Side-chain edits in a nanobody against a Bacillales DUF1659 protein

The target is a DUF1659 domain-containing protein from Bacillales, and the sequence shown may be just one domain of it. All structures and binding effects here are computed rather than measured.

Target sequence: MNPFVFQSATMTVFYQAGVDEHGEPVVKGTTYRNLVNTVTGAQIQTVAQALVGLTDFAYIESVKTQKDLIGV

Starting nanobody: EVQLVESGGGLVQPGGSLRLSCAASGRSISEYLMGWFRQAPGQEREFVALISRIGGYTDYSDSAKGRFTISRDNAKNTVYLQMNSLKPEDTGVYFCAAKDISAKEYEYWGQGTQVTVSS

Here is the predicted structure of the unmutated complex.
Amino acid sequence: MNPFVFQSATMTVFYQAGVDEHGEPVVKGTTYRNLVNTVTGAQIQTVAQALVGLTDFAYIESVKTQKDLIGV
Amino acid sequence: EVQLVESGGGLVQPGGSLRLSCAASGRSISEYLMGWFRQAPGQEREFVALISRIGGYTDYSDSAKGRFTISRDNAKNTVYLQMNSLKPEDTGVYFCAAKDISAKEYEYWGQGTQVTVSS
Repeated sequence: MNPFVFQSATMTVFYQAGVDEHGEPVVKGTTYRNLVNTVTGAQIQTVAQALVGLTDFAYIESVKTQKDLIGV
Repeated sequence: EVQLVESGGGLVQPGGSLRLSCAASGRSISEYLMGWFRQAPGQEREFVALISRIGGYTDYSDSAKGRFTISRDNAKNTVYLQMNSLKPEDTGVYFCAAKDISAKEYEYWGQGTQVTVSS
């Protein structure tokens, strides 16, 4: 029996949104909510890269955040 | 808190190579974006290179592209800068820095290692 009961998941997609006046990369993040329990890391990466690919920004990485209730 | 210590600097002739190391202690650098910066006397500190937490993304200043390679070894808690085809313009103090990906500014800085490119 799995003691974790899925409650919610989000993903935050980090990307480079240009450079500042000193040439340092500007890093921003966008969070997408309501991910399903069955989402995989490969699915997240593919979708995140596609979303950033619609922009002039460069993809950096993604983070999935998941909340579970503890069931016994 | 992260403590960063650079090493590997020195005097080298134009066209030479150096490999800088940045040893971290206190916390794992696996949590941080890592960067290299440099500062020549009388100049503002400038960005050289950035590497993402898992190493899949790297970025370089225009002056570093094609000549410098940033890398990290999270198991050794260390970041590297391989510098090839060095020019006198690369002379300066090189700093390693760490920041949380969501932060605006680099939070932790090393004391720097001197690189001098001179004939």

Numbering runs sequentially along each chain, with no antibody scheme. The nanobody sits on a surface made largely of target strands. Its framework residue Phe37 rests on the target's Glu24, and its Phe47 covers Gly23, Glu24 and Pro25. In CDR2, Leu50 and Asp59 lie against the target's Pro25, and Asp59 also hydrogen-bonds to Gln16. Tyr57 meets the target's Ile60, while Arg53 holds Glu61 through a salt bridge and a backbone hydrogen bond. From CDR3, Ile101 reaches the target's Phe14, Val27 and Glu61.

Edits are always in the nanobody. Each mutant is built on and compared with the baseline, the best design so far.

Mutant 1. For I101L and S102L, both in CDR3, the prediction is weaker binding than the baseline. Leu101 keeps isoleucine's partners. Ser102 only grazes the target's Phe14, whereas Leu102 lies against Phe14, Val27 and Lys28. Elsewhere, the nanobody's Phe47 leaves Gly23. The added hydrophobic contact brings no net gain, for reasons the contacts leave unclear.

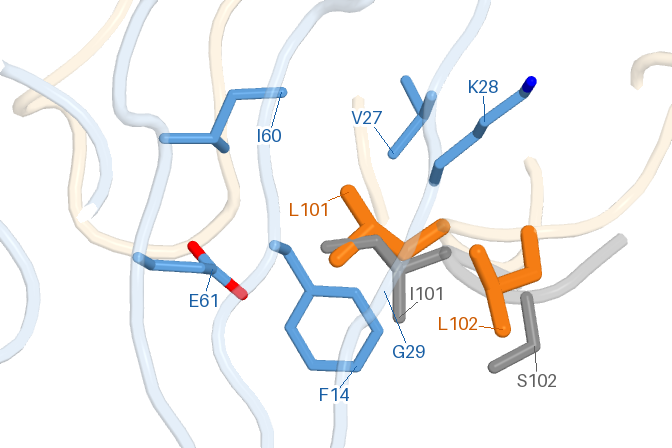
I101L and S102L near target Phe14, Val27, Lys28 and Glu61, with old side chains gray, new ones orange and target residues blue. Only one of the repeated predictions is pictured each time, with dashes for its possible hydrogen bonds; the text counts only contacts that most of the models share.

Mutant 2. When S52I and Y57N are introduced into CDR2, predicted binding is greatly weakened. No reliable pose emerges. Ser52 sits at the edge of the target's Ile60 and Glu61, where a branched side chain may not fit, and asparagine probably cannot cover Ile60 as the Tyr57 ring does.

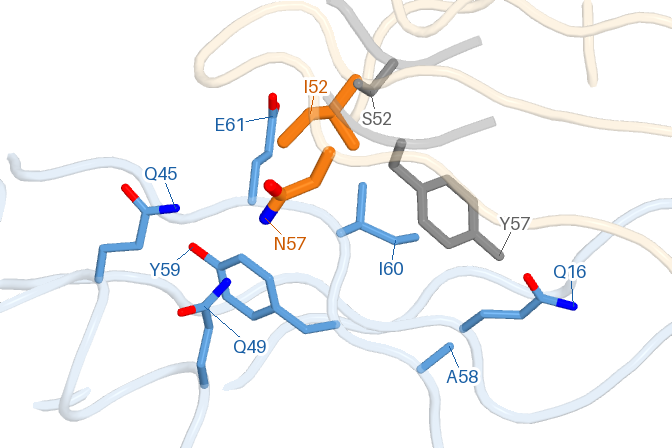
S52I and Y57N with target residues including Gln16, Ile60 and Glu61.

Mutant 3. With L33E in CDR1 and S102A in CDR3, the interaction is expected to be strongly disfavoured. The binding mode becomes uncertain. Leu33 and Ser102 only brush the target's Val27 and Phe14, respectively. A charge beside hydrophobic Val27 is a plausible cost, though it is not tested alone.

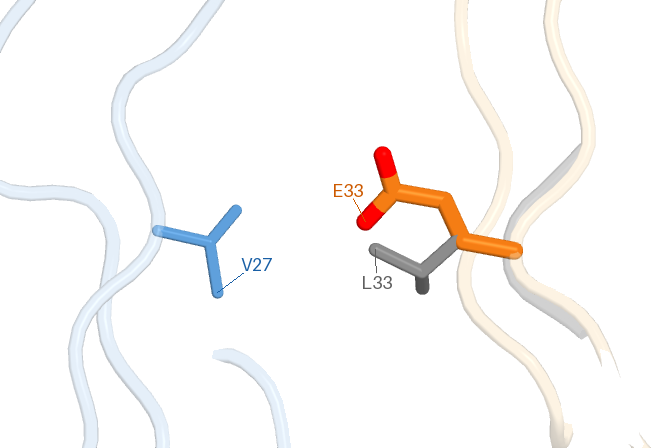
L33E, laid onto the baseline pose, beside target Val27.

Mutant 4. The nanobody bearing Y57W in CDR2 and Y106A in CDR3 is predicted to bind far worse than the baseline. It cannot be placed with confidence. Tryptophan may be too bulky for tyrosine's place on the target's Ile60. Tyr106 hardly reaches the target's Glu24, but its ring might support the CDR3 loop.

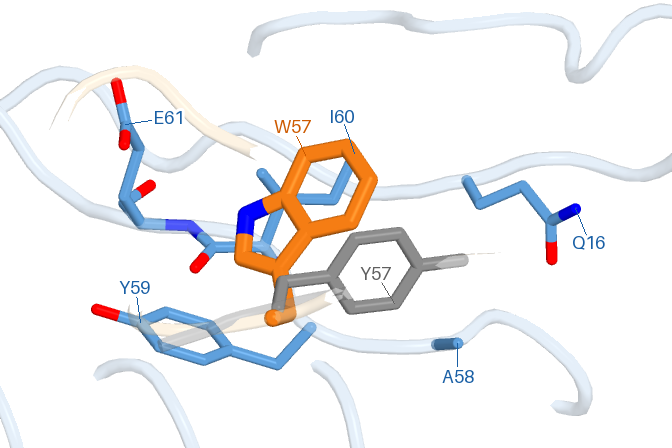
Y57W, laid onto the baseline pose, near target Gln16, Ile60 and Glu61.

Mutant 5. For I54A in CDR2 and D100G in CDR3, the computed verdict is weaker binding. The pose is unresolved. Ile54 only skims the target's Glu61 and Asp100 has no stable partner on the target, so lost contacts explain little. Glycine may make CDR3 too flexible.

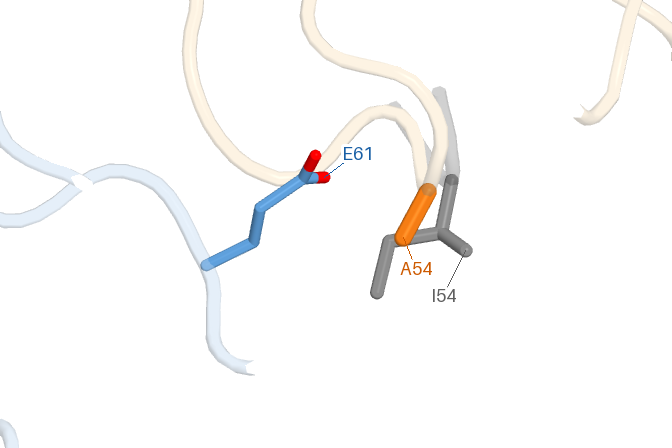
I54A beside target Glu61.

Mutant 6. When R53S enters CDR2 and S102Y enters CDR3, predicted binding improves. Ser53 keeps the backbone hydrogen bond to the target's Glu61 and trades the salt bridge for another hydrogen bond. Ile54 gains a backbone bond to Glu61 too, suggesting that the loop settles closer. Tyr102 spreads over the target's Thr12, Phe14 and Val63, a patch serine is too small to cover, while Ile101 loses Val27. Either edit could supply the gain, and both join the baseline.

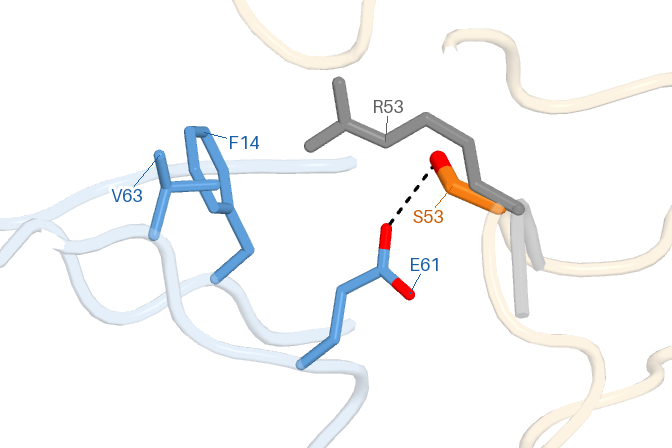
R53S with target Phe14, Glu61 and Val63.

Mutant 7. With K99L and I101P in CDR3, the interaction is expected to be favoured. Lys99 scarcely meets the target's Val27, but Leu99 rests on it, as the nanobody's Leu33 now does. Pro101 keeps the target's Phe14 and gives up Glu61. Leucine plausibly suits the nonpolar valine, and proline may stiffen the loop. Both edits are carried forward.

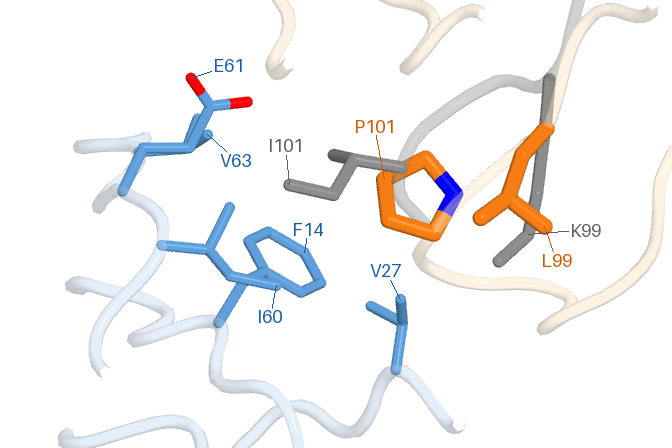
K99L and I101P near target Phe14, Val27 and Glu61.

Mutant 8. The nanobody bearing P101E and Y102L is predicted to bind much less well than the baseline. No dependable pose is found. Both original residues lie on the target's Phe14, and Tyr102 also covers Thr12. Putting a charge by this aromatic patch while removing the tyrosine ring probably spoils the fit.

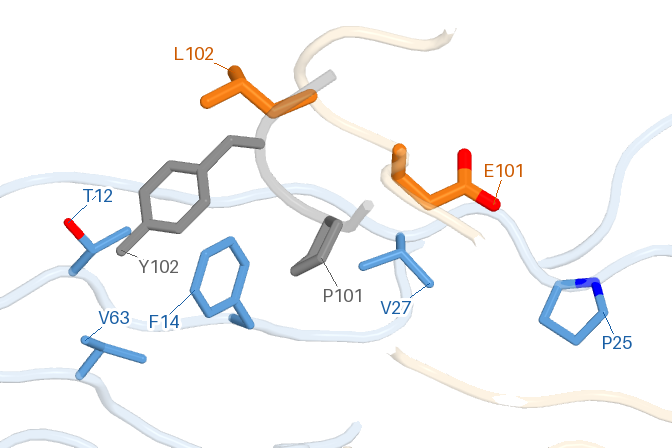
P101E and Y102L, laid onto the baseline pose, near target Thr12, Phe14 and Val63.

Mutant 9. For S53P and D59L in CDR2, the prediction is a large loss of binding. The complex has no trustworthy pose. Proline lacks both the backbone NH and the hydroxyl that serine can offer the target's Glu61, and leucine cannot reproduce the hydrogen bond from Asp59 to Gln16. Either loss could matter.

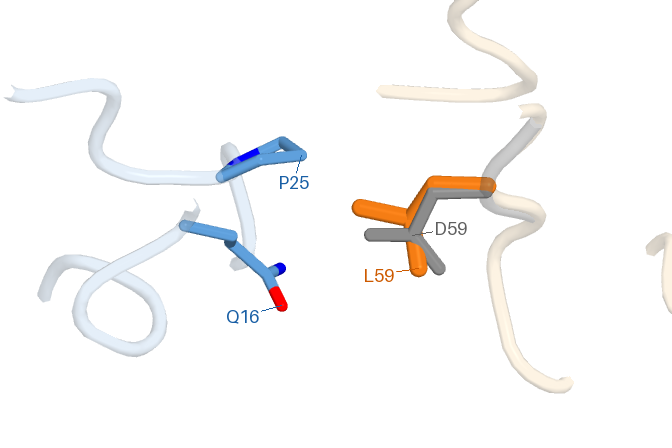
D59L, laid onto the baseline pose, near target Gln16 and Pro25.

Mutant 10. When S53R and Y102H are introduced, modelled binding weakens. Arg53 restores the salt bridge to the target's Glu61 in place of serine's extra hydrogen bond. The smaller His102 retains Phe14 but misses Thr12. The nanobody's Phe47 regains Gly23, while its Leu33 loses Val27. A salt bridge evidently does not guarantee a better design.

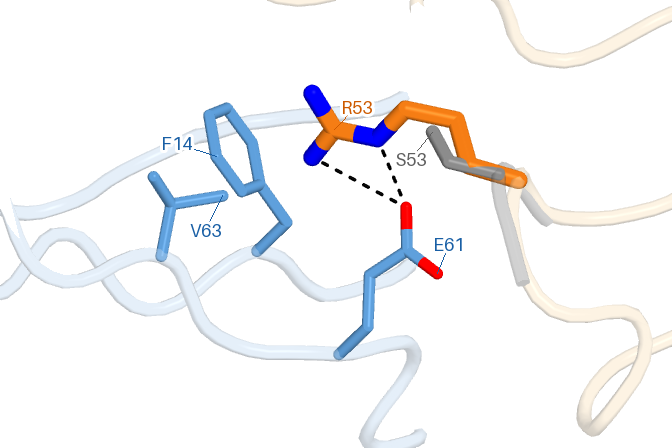
S53R alongside target Phe14, Glu61 and Val63.

Mutant 11. With P101A and Y106V in CDR3, the interaction is expected to be heavily disfavoured. The placement is uncertain. Alanine offers the target's Phe14 less surface than proline and frees the backbone. Tyr106 is marginal to the target's Glu24, so any cost of valine there may lie in loop shape.

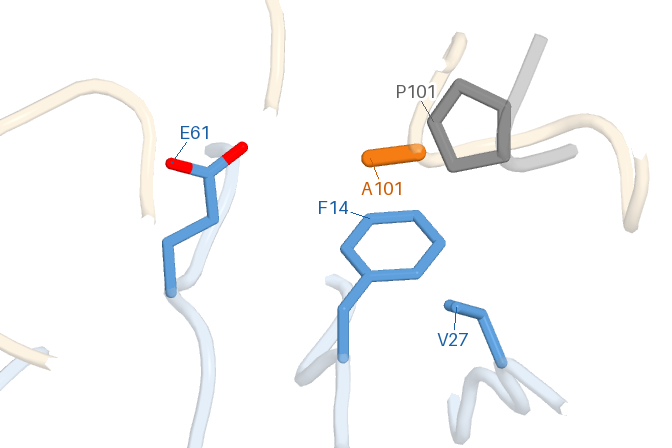
P101A near target Phe14, Val27 and Glu61.

Mutant 12. The nanobody bearing S53R and P101I is predicted to bind worse than the baseline. Arg53 again pairs with the target's Glu61, Ile101 adds Val27 to its Phe14 contact, and Phe47 regains Gly23. However, the nanobody's Leu33 and Leu99 both leave Val27, and Ile54 loses its backbone bond to Glu61. These longer side chains may keep their neighbours from settling against the target.

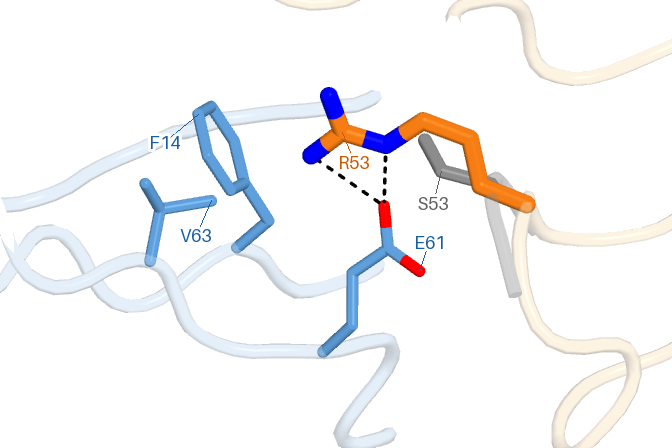
S53R with target Glu61, Phe14 and Val63.

Mutant 13. For L33M in CDR1 and Y106H in CDR3, the computed verdict is much weaker binding. Met33 keeps leucine's contacts with the target's Val27 and Ile60 and adds Phe14 and Glu61. His106 hydrogen-bonds to Glu24, which tyrosine only grazes, and Ser52 gains a hydrogen bond to Glu61. The one loss is Leu99 on Val27, so the contacts do not explain so large a drop.

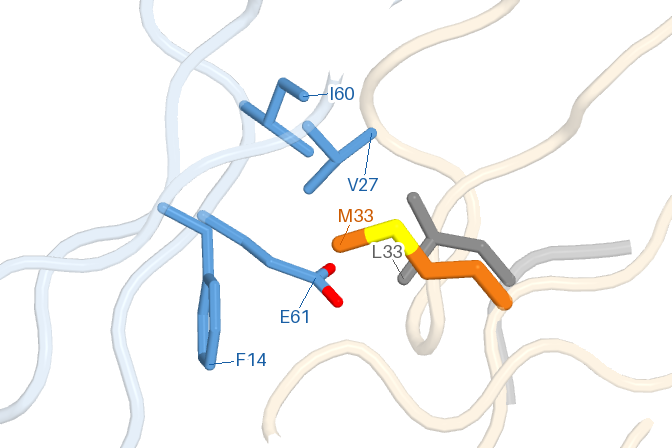
L33M among target Phe14, Val27, Ile60 and Glu61.

Mutant 14. When I54A and D59H are introduced into CDR2, predicted binding improves. Ala54 preserves the bond to the target's Glu61, which needs only the backbone. His59 gives up aspartate's hydrogen bond to Gln16 and rests on Pro25, a reasonable partner for a flat ring. The nanobody's Leu33 loses Val27. Both edits join the baseline. I54A also appears in mutant 5, so that setback may reflect D100G or the different background.

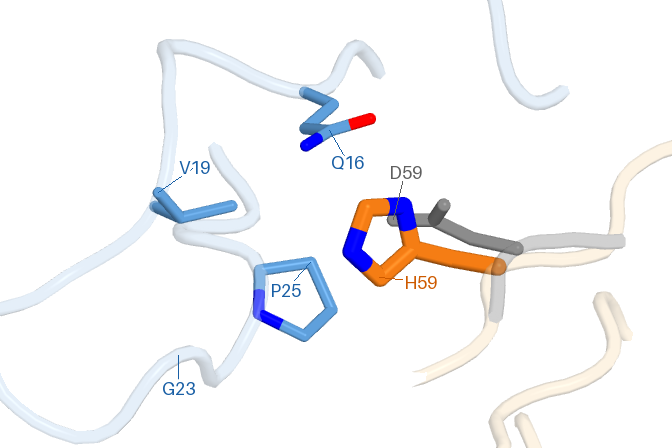
D59H near target Gln16, Val19, Gly23 and Pro25.

Mutant 15. With L50Y and Y57M in CDR2, the interaction is expected to be strongly disfavoured. No convincing pose results. Tyrosine may crowd the spot where Leu50 meets the target's Pro25. Tyr57 by now lies against both Ile60 and Gln16 and hydrogen-bonds to the latter, a combination methionine is poorly equipped to match.

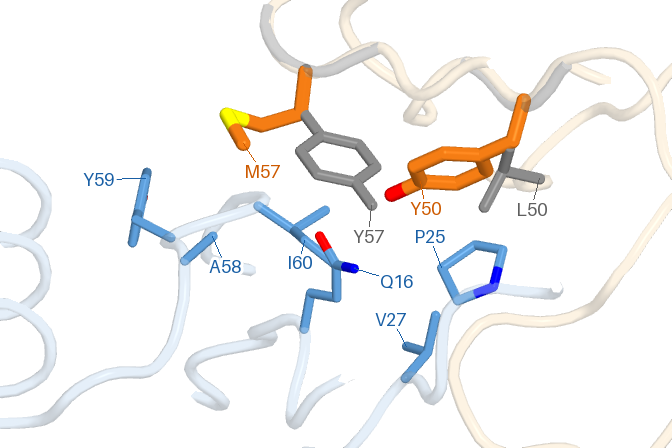
L50Y and Y57M, laid onto the baseline pose, near target Gln16, Pro25 and Ile60.

Mutant 16. The nanobody bearing H59D and Y102G is predicted to bind far worse than the baseline. Asp59 exchanges the contact with the target's Pro25 for the old hydrogen bond to Gln16. Gly102 abandons Thr12 and hardly reaches Phe14. Since earlier baselines accommodate Asp59, the missing tyrosine ring is the likelier main cause.

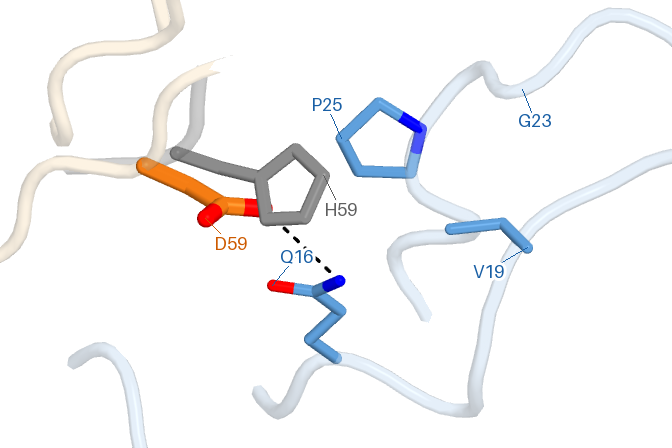
H59D near target Gln16, Val19, Gly23 and Pro25.

Mutant 17. For S53D and Y57S in CDR2, the prediction is much weaker binding. The pose is indeterminate. Aspartate puts a negative charge where Ser53 bonds to the target's Glu61, inviting repulsion, and Ser57 is probably too short to span Gln16 and Ile60 as tyrosine does.

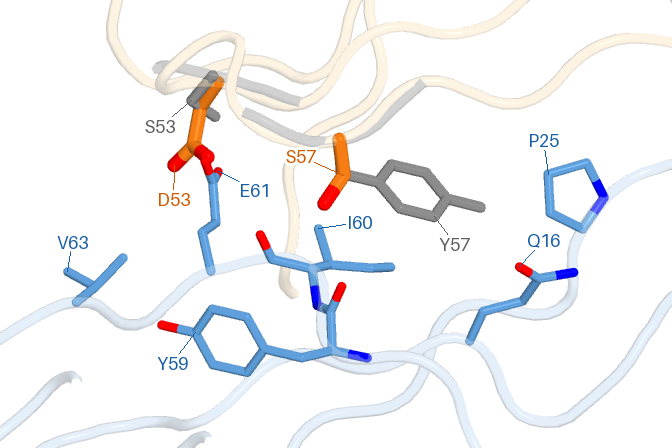
S53D and Y57S, laid onto the baseline pose, near target Gln16, Ile60 and Glu61.

The best design overall is mutant 14, carrying R53S, I54A, D59H, K99L, I101P and S102Y. It is predicted to bind far better than the start, with moderate confidence in the modelled interface.

Final nanobody: EVQLVESGGGLVQPGGSLRLSCAASGRSISEYLMGWFRQAPGQEREFVALISSAGGYTHYSDSAKGRFTISRDNAKNTVYLQMNSLKPEDTGVYFCAALDPYAKEYEYWGQGTQVTVSS

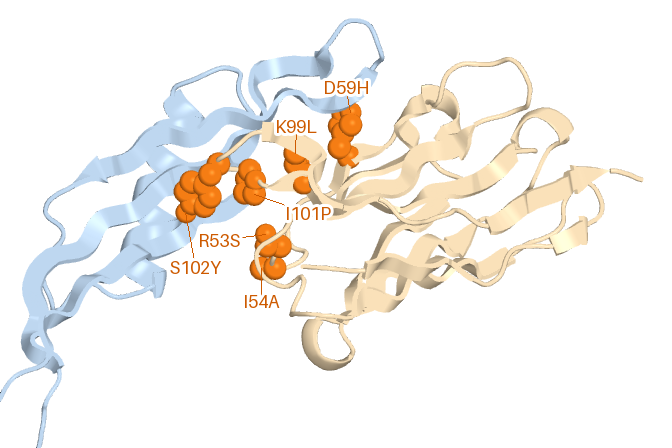
The whole final complex, with the target pale blue, the nanobody pale orange and side chains that differ from the start as orange spheres.

Because the edits come in pairs, preferences at single positions remain inferences. At the target's Phe14 and Thr12, the predictions favor a broad aromatic ring, Tyr102, beside a compact, rigid Pro101. At Glu61, they favor small residues, Ser53 and Ala54, that hydrogen-bond through the backbone and the serine hydroxyl, with Ser52 alongside. Gln16 and Ile60 suit Tyr57, which offers both a ring and a hydrogen bond.

Around the target's Glu24 and Pro25, the favored surface is aromatic or hydrophobic, formed by the nanobody's Phe37, Phe47, Leu50 and His59. Its Lys104 adds a contact with the target's Lys28. Leu99 is retained, though its Val27 contact is not evident in the final interface.

The predictions discourage acidic side chains facing the target's Phe14, Val27 or Glu61, glycine at nanobody positions 100 and 102, and proline or a return to arginine at 53. Every mutant that replaces Tyr57 or Tyr106 fares far worse, so both are best kept, even though Tyr106 has little direct contact with the target.